A binder for this site on the reductase component of bacterial p-hydroxyphenylacetate 3-hydroxylase had to reconcile different kinds of chemistry. Arginines on a helix offered charge, tyrosines on a strand offered aromatic surface, and the nearby backbone offered hydrogen bonds. Any polar group placed against such a surface must make up for the water it gives up.

The target sequence was: MDNFTSREFRDALGKYATGVTVVTAIQGEKEKIGITINSFSSVSLEPPLILYSLAKTYHHFEALSSVKNFAVNVLDANQRQISQTFAHAEENQWNNVGFEISSRKNLILKPNLAVFECVPFSQTDGGDHLVILGRVVGIFSEEGDNPLLYFGGKYRSISPIDAQ

The starting design, an 88-residue minibinder, was: MEYALKKLVGDGGLTLQQSALYIVQNFGSAEALKELKRALEANADNPDFDPEQYEMVMDIVEDMIEVFEDEDIDDDEASANIYLRYIN

Predicted complex (target, then binder):
Amino acid sequence: MDNFTSREFRDALGKYATGVTVVTAIQGEKEKIGITINSFSSVSLEPPLILYSLAKTYHHFEALSSVKNFAVNVLDANQRQISQTFAHAEENQWNNVGFEISSRKNLILKPNLAVFECVPFSQTDGGDHLVILGRVVGIFSEEGDNPLLYFGGKYRSISPIDAQ
Amino acid sequence: MEYALKKLVGDGGLTLQQSALYIVQNFGSAEALKELKRALEANADNPDFDPEQYEMVMDIVEDMIEVFEDEDIDDDEASANIYLRYIN
Repeated sequence: MDNFTSREFRDALGKYATGVTVVTAIQGEKEKIGITINSFSSVSLEPPLILYSLAKTYHHFEALSSVKNFAVNVLDANQRQISQTFAHAEENQWNNVGFEISSRKNLILKPNLAVFECVPFSQTDGGDHLVILGRVVGIFSEEGDNPLLYFGGKYRSISPIDAQ
Repeated sequence: MEYALKKLVGDGGLTLQQSALYIVQNFGSAEALKELKRALEANADNPDFDPEQYEMVMDIVEDMIEVFEDEDIDDDEASANIYLRYIN
């Protein structure tokens, strides 16, 4: 038996501030996939690798875990609604979502703070998630330096160090 | 409600993630979660329910009620926080 409860673990995880991303892909020629993820991390500079963890209960788990290419869209602070839209893992609504299709056939959310276009590199079982490494093959960034943050179970924004 | 209780604490052992997903999808408000909590409490001694599942589900429900009762956020944001906290 572990020396902590599941609630204690989740509360402790909430002490680690993250950005917020939406992982996007197109399966086949028509099925648009997007899911809000805050488990994104850098992995390697050479080769250029990132990772995220994908819930095995996600409705599009099989599709997203088998795509040939995907994009990780880093959200800015004005995109809280976009984060909420794609957080609902069983439902996707693209009707009022701005996007473009890249030359690599990725869905690029517009606006965004930055985008990592990836091809699959490796996958590792992570319990109730699959840990997916992607090799970065393209990068977009737009002007802006105000990321959407997640801390303490709430959306947050950057504050200047000397603000009060 | 009988179906929800059987699914969450009955014969089929759902994982923590599966239970959280089911609850947030079907009881996505403070009022709905409190109704579920009351139904769970009314069945605390039901011999057909697995005690470990009951304890797990009650913890999830109480945790979610705290999230949905936050005065600074609406139900859509609360729901998104549950997905990030338990699932995504």

All structures and effects on binding described here were computed predictions, presumably reasonable but never measured. The binder's fifth helix and tail supplied most of the contacts, acids on its fourth helix faced target R7 and R10, and its second helix reached target T57. Each variant was made from the template, the best design so far, and compared with it. Mutations always refer to the binder.

The first variant, Q17V, replaced a second-helix glutamine that hydrogen-bonded to target T57 and lay against both T57 and target D128. Binding was predicted to hold. Valine kept the packing without the hydrogen bond, which suggested that the bond added little. Like every mutation that merely matched the template, it was not carried forward.

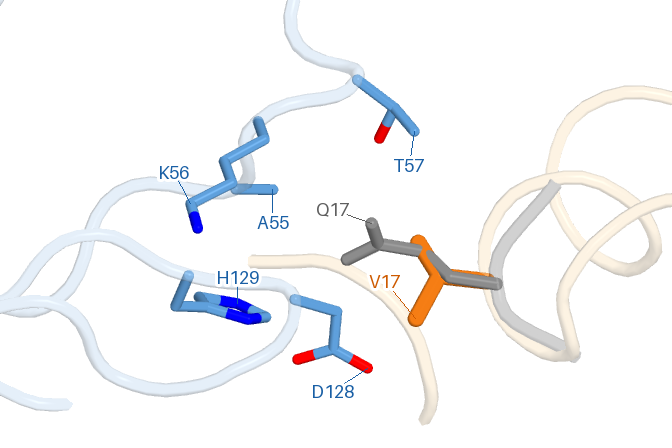
Q17V beside target T57 and D128, with the old side chain in gray, the new one in orange and target residues in blue. These views use one predicted model apiece and draw its polar contacts as dashes; some don't hold up in repeat predictions, and the text doesn't count them.

Y86Q removed a fifth-helix tyrosine that rested against target R10 and hydrogen-bonded to it. The mutation was predicted to hinder binding severely, and no reliable pose emerged. An aromatic ring gives arginine a broad face to lie against, which a flexible amide probably could not replace.

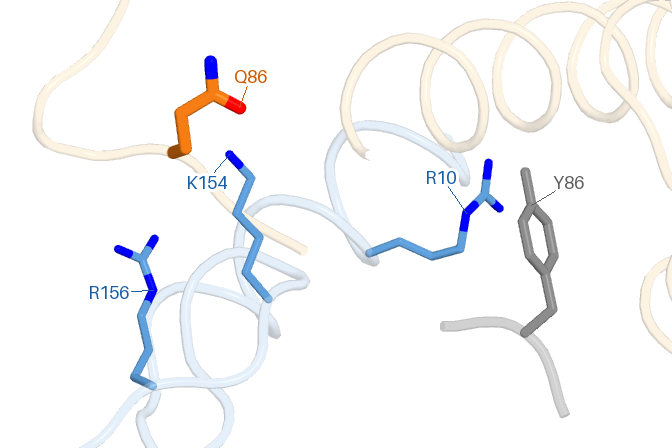
Y86Q laid onto the template's pose, near target R10, K154 and R156.

D76L changed a fifth-helix aspartate that only grazed target Q84 and H88. The target was expected to be bound about as well as by the template. Leucine settled against H88, but this contact was apparently too peripheral to matter.

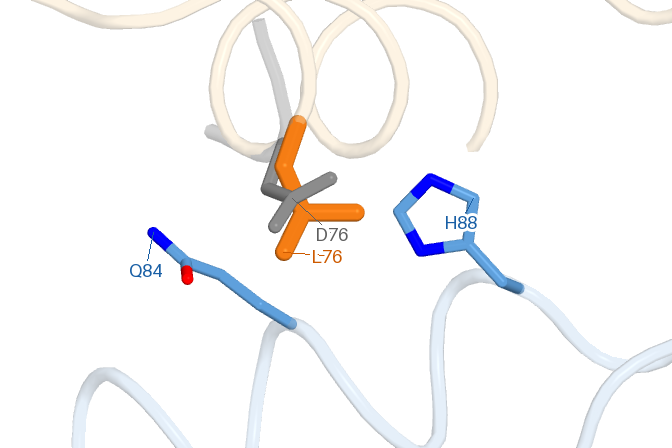
D76L beside target Q84 and H88.

Y86E put an acid in place of the tyrosine that packed and hydrogen-bonded against target R10. The complex was predicted to form far less readily, and its geometry was uncertain. Although glutamate can pair with arginine, opposite charge seemed no substitute for the ring. Binder D59 and D63 already paired with R10, perhaps leaving little for another acid to gain.

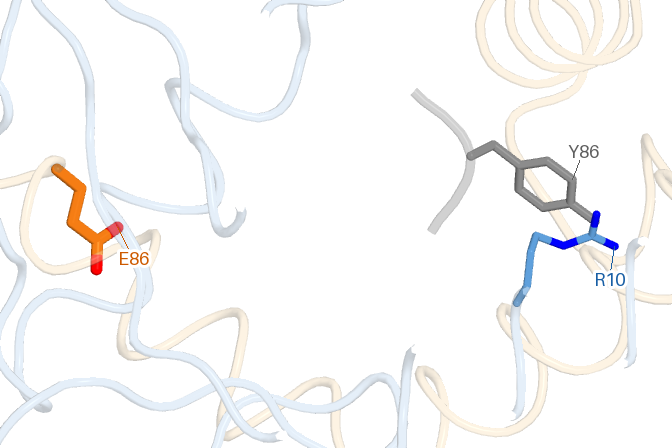
Y86E laid onto the template's pose, with target R10.

The next variant combined L21A, at a second-helix leucine that brushed target T57, with S79T, at a fifth-helix serine that touched and hydrogen-bonded to target H88. Modelled binding held. Alanine made no lasting contact, threonine met H88 without the hydrogen bond, and binder Q17 lost its bond to T57. These polar contacts appeared dispensable.

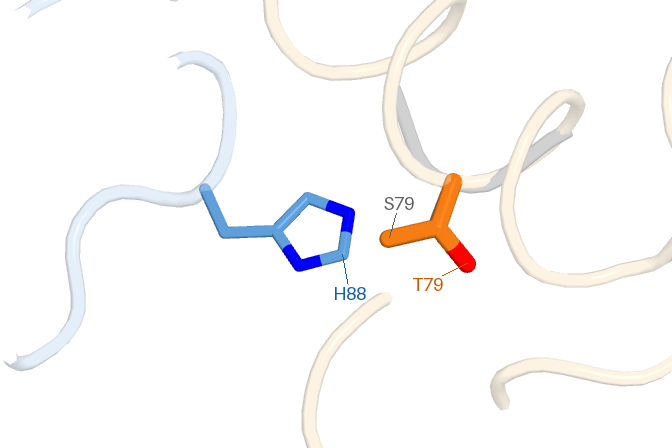
S79T beside target H88.

Y83Q replaced the fifth-helix tyrosine that covered target loop residues A87, H88 and A89. For this binder, the mutation was computed to hinder binding. No dependable pose was found, but glutamine may have offered too little nonpolar surface to cover the loop.

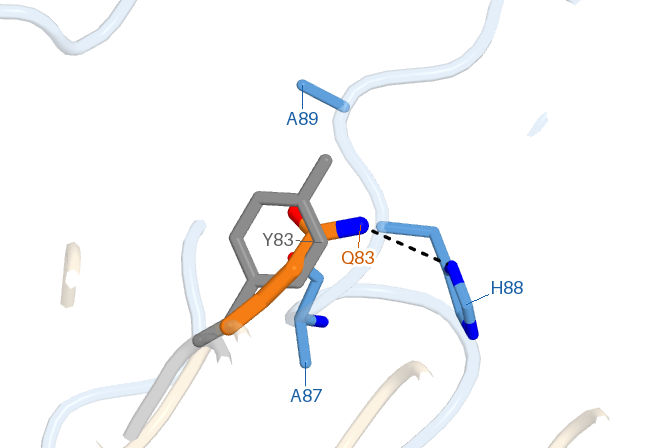
Y83Q at target A87, H88 and A89.

Q25E and D59L together altered a second-helix glutamine lying against target E90 and a fourth-helix aspartate salt-bridged to target R10. The variant was predicted to bind the target about as well as the template did. Neither new residue kept a steady contact. The salt bridge was perhaps redundant, with binder D63 also serving R10.

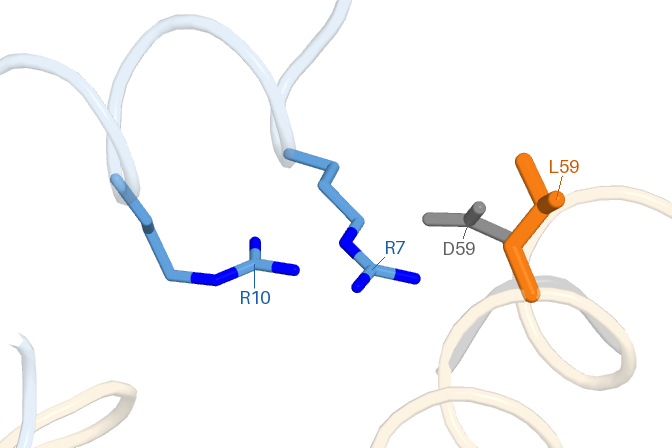
D59L near target R7 and R10.

A80K lengthened a fifth-helix alanine that sat against target Q84. With this mutation, the complex was expected to form less readily, and the binder could not be placed with confidence. A long, charged side chain probably did not fit where a methyl group had allowed close approach.

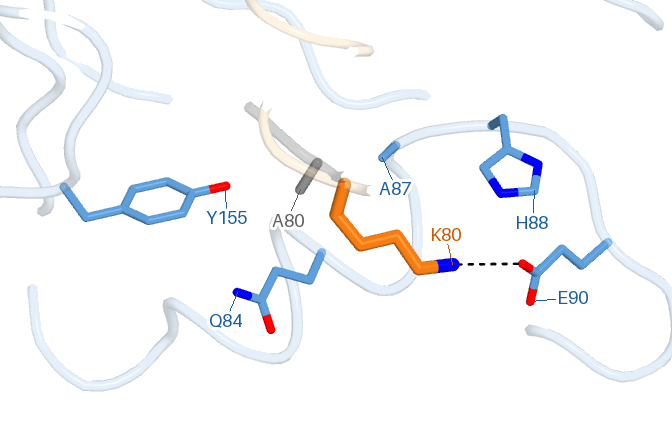
A80K among target Q84, A87, H88, E90 and Y155.

Q25Y substituted a ring for the glutamine that touched target E90. Predicted binding was essentially unchanged. The tyrosine found no stable partner, and binder Q17 lost its hydrogen bond to target T57. As with glutamate here, giving up the E90 contact seemed to cost little.

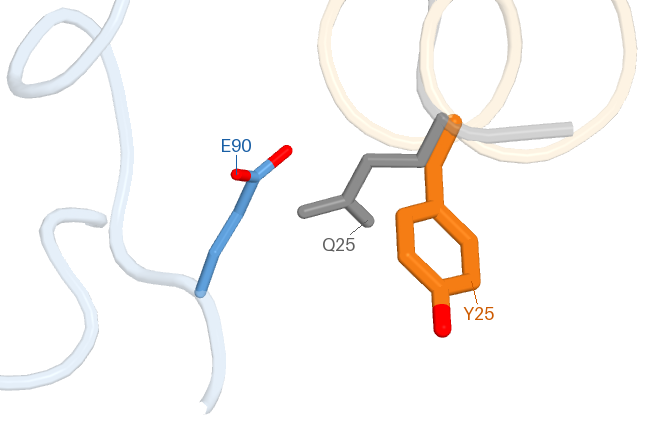
Q25Y near target E90.

Y83K exchanged the tyrosine over target A87, H88 and A89 for lysine. The mutation was neutral for binding in the model. Lysine packed against A87 and H88 and hydrogen-bonded to the latter. Binder D76 and A80 also gained contacts with H88, while binder R85 lost its salt bridge to target D11. Lysine's longer hydrocarbon stem may have covered the loop where glutamine could not.

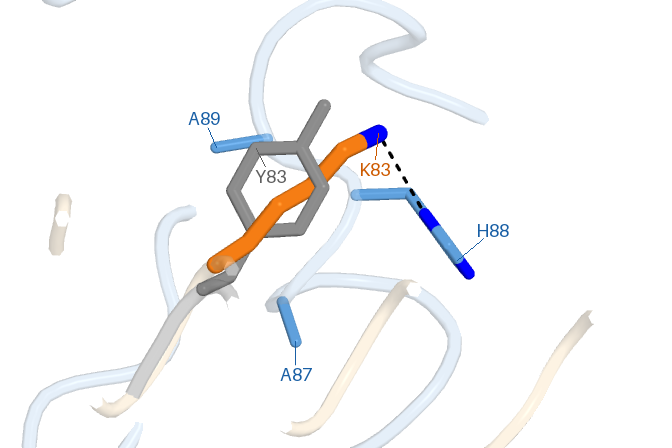
Y83K at target A87, H88 and A89.

L16A and Q17W changed neighbors on the second helix, a leucine that skimmed target S6 and R10 and the glutamine against target T57 and D128. The target was predicted to be bound worse than by the template, with no trustworthy pose. Tryptophan may have been too bulky where valine had fitted, or losing the leucine may have loosened the binder's fold. The pair could not separate these explanations.

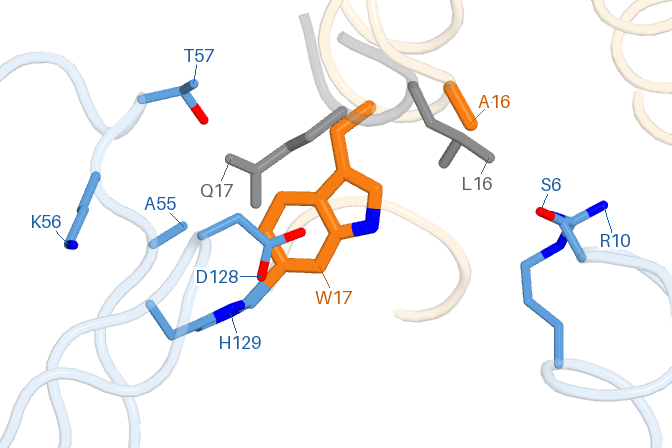
Q17W and L16A, with target S6, R10, T57 and D128.

Q18Y, at a second-helix glutamine just reaching target T57, came with D59Q, at the aspartate paired with target R10. The complex was computed to form about as readily as before. Tyrosine lay against T57, the new glutamine only grazed target R7, and binder R85 gained contact with target G153. Gains and losses may have cancelled, although the D59 salt bridge again looked expendable.

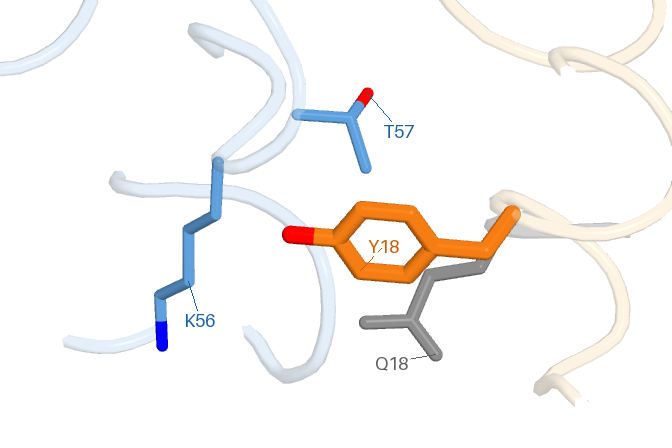
Q18Y beside target K56 and T57.

E77W and Y83H replaced a fifth-helix glutamate lying against target Q84 and Y155 and the tyrosine over the target's A87 to A89 loop. Predicted binding worsened sharply, and no convincing pose remained. Tryptophan might have crowded the interface, or the smaller, more polar histidine might have covered the loop poorly, but neither was tested alone.

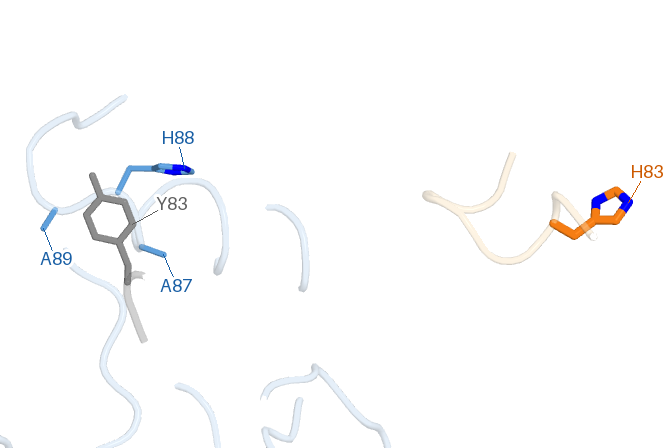
Y83H laid onto the template's pose, at target A87, H88 and A89.

L16M and L84W changed the leucine skimming target S6 and R10 and a fifth-helix leucine packed against target Y150. Together they were expected to hinder binding, and the pose became uncertain. Position 84 faced an enclosed part of the target, where an indole plausibly lacked room. The methionine could not be excluded as a cause, especially as the earlier variant altering L16 had also fallen behind.

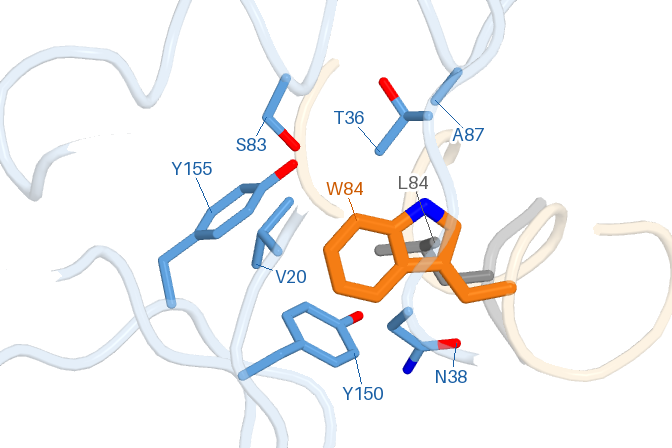
L84W among target T36, N38, A87, Y150 and Y155.

N81L replaced a fifth-helix asparagine that touched target Y150 and hydrogen-bonded to the backbone of target G153. Following this mutation, the target was predicted to be bound better than by the template. Leucine gave up the hydrogen bond but packed against target Y150, K154 and Y155, and binder L84 gained contact with target N38. The aromatic rings and lysine stem probably suited a nonpolar partner, which is cheaper to remove from water than an amide. This variant became the template.

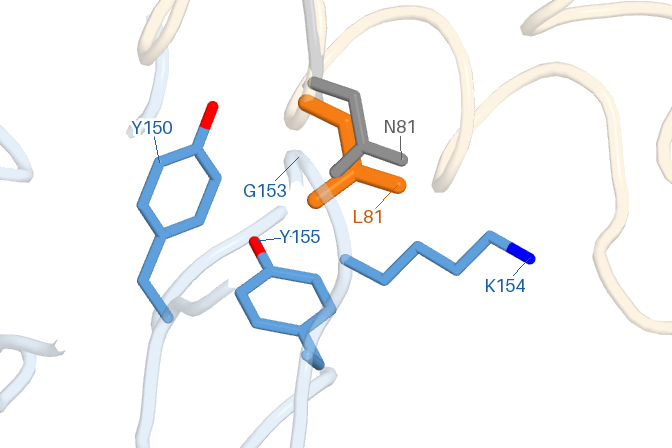
N81L among target Y150, G153, K154 and Y155.

D76E and Y86F were then made together, at the aspartate that now lay against target Q84 and the tyrosine that packed and hydrogen-bonded against target R10. The complex was predicted to form more readily. Glutamate scarcely reached Q84, phenylalanine stayed against R10, and binder Q17 gained a hydrogen bond to the backbone of target D128. The ring thus appeared sufficient without its hydroxyl, though neither mutation could be credited alone. Both joined N81L in the template.

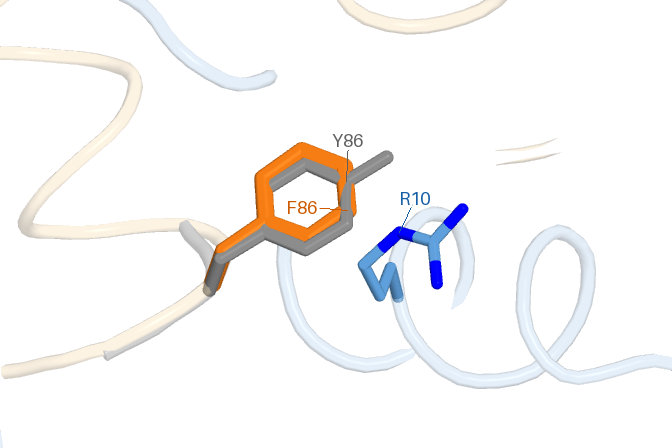
Y86F against target R10.

N88S shortened the binder's terminal asparagine, which hydrogen-bonded to the backbones of target T36 and A87 and, through its own backbone, to target H129. Modelled binding worsened. Serine kept only the bond to T36, and binder Q17 lost its bond to target D128. The longer amide probably bridged backbone groups that a short hydroxyl could not span.

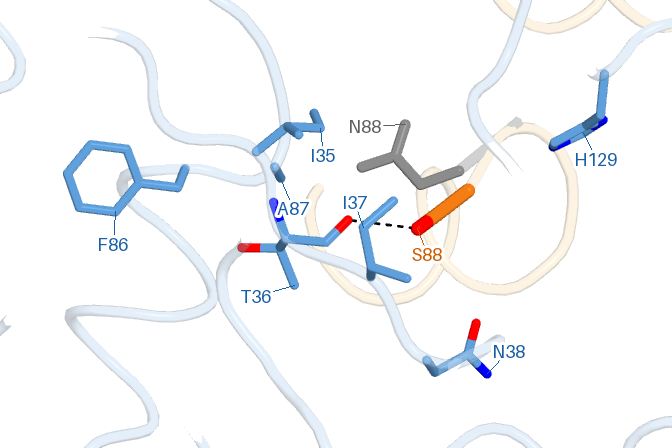
N88S among target T36, A87 and H129.

E76S and F86Y changed the glutamate at the fringe of target Q84 and restored the hydroxyl to the ring against target R10. The pair was predicted to hinder binding. Serine packed against Q84, tyrosine regained its hydrogen bond to R10, and binder D59 picked up a salt bridge to target R7, while binder Q17 lost its bond to target D128. The contacts did not clearly explain the decline, and either mutation could have caused it.

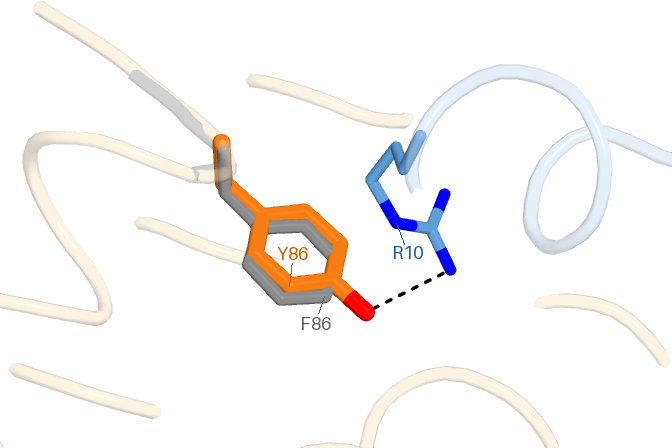
F86Y against target R10.

The best design overall carried D76E, N81L and Y86F. It was predicted to bind far better than the starting design, with a confidently modelled interface.

Its sequence was: MEYALKKLVGDGGLTLQQSALYIVQNFGSAEALKELKRALEANADNPDFDPEQYEMVMDIVEDMIEVFEDEDIDDEEASALIYLRFIN

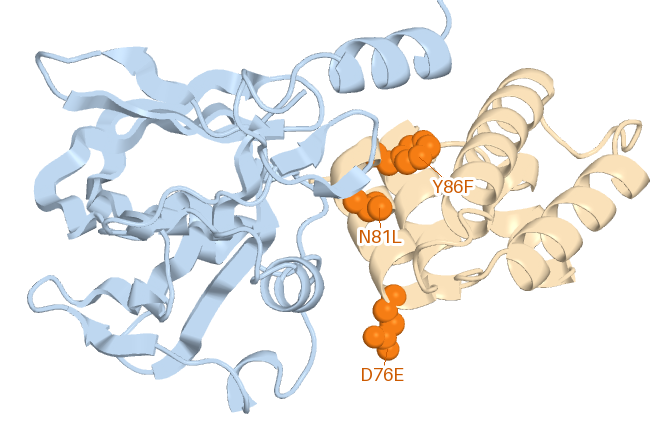
The final complex, with the target in pale blue, the binder in pale orange and the side chains that differ from the start as orange spheres.

The predictions favored an interface carried by the binder's fifth helix and tail. They preferred leucine at position 81, against target Y150, K154 and Y155, and an aromatic ring at 86, against target R10. The best design had phenylalanine there and glutamate at 76, though their contributions were never separated. Alanine at 80 did better than lysine, tyrosine or lysine served at 83 over target A87 and H88, and asparagine at 88 did better than serine at reaching the target's backbone. Leucine remained the supported choice at 84. Binder D63 and E66 kept their salt bridges to the target's arginine helix but were never varied, whereas positions 18, 21, 25, 59 and 79 tolerated the changes tried.

The changes to avoid, by these predictions, were glutamine or glutamate at 86, glutamine at 83, a long charged side chain at 80 and a shortened one at 88. Tryptophan at 17, 77 or 84 and changes at 16 were also suspect, though seen only in paired mutations. Overall, the modelled target favored well-fitted nonpolar surfaces and an amide anchored to its backbone over extra bulk or peripheral polar contacts.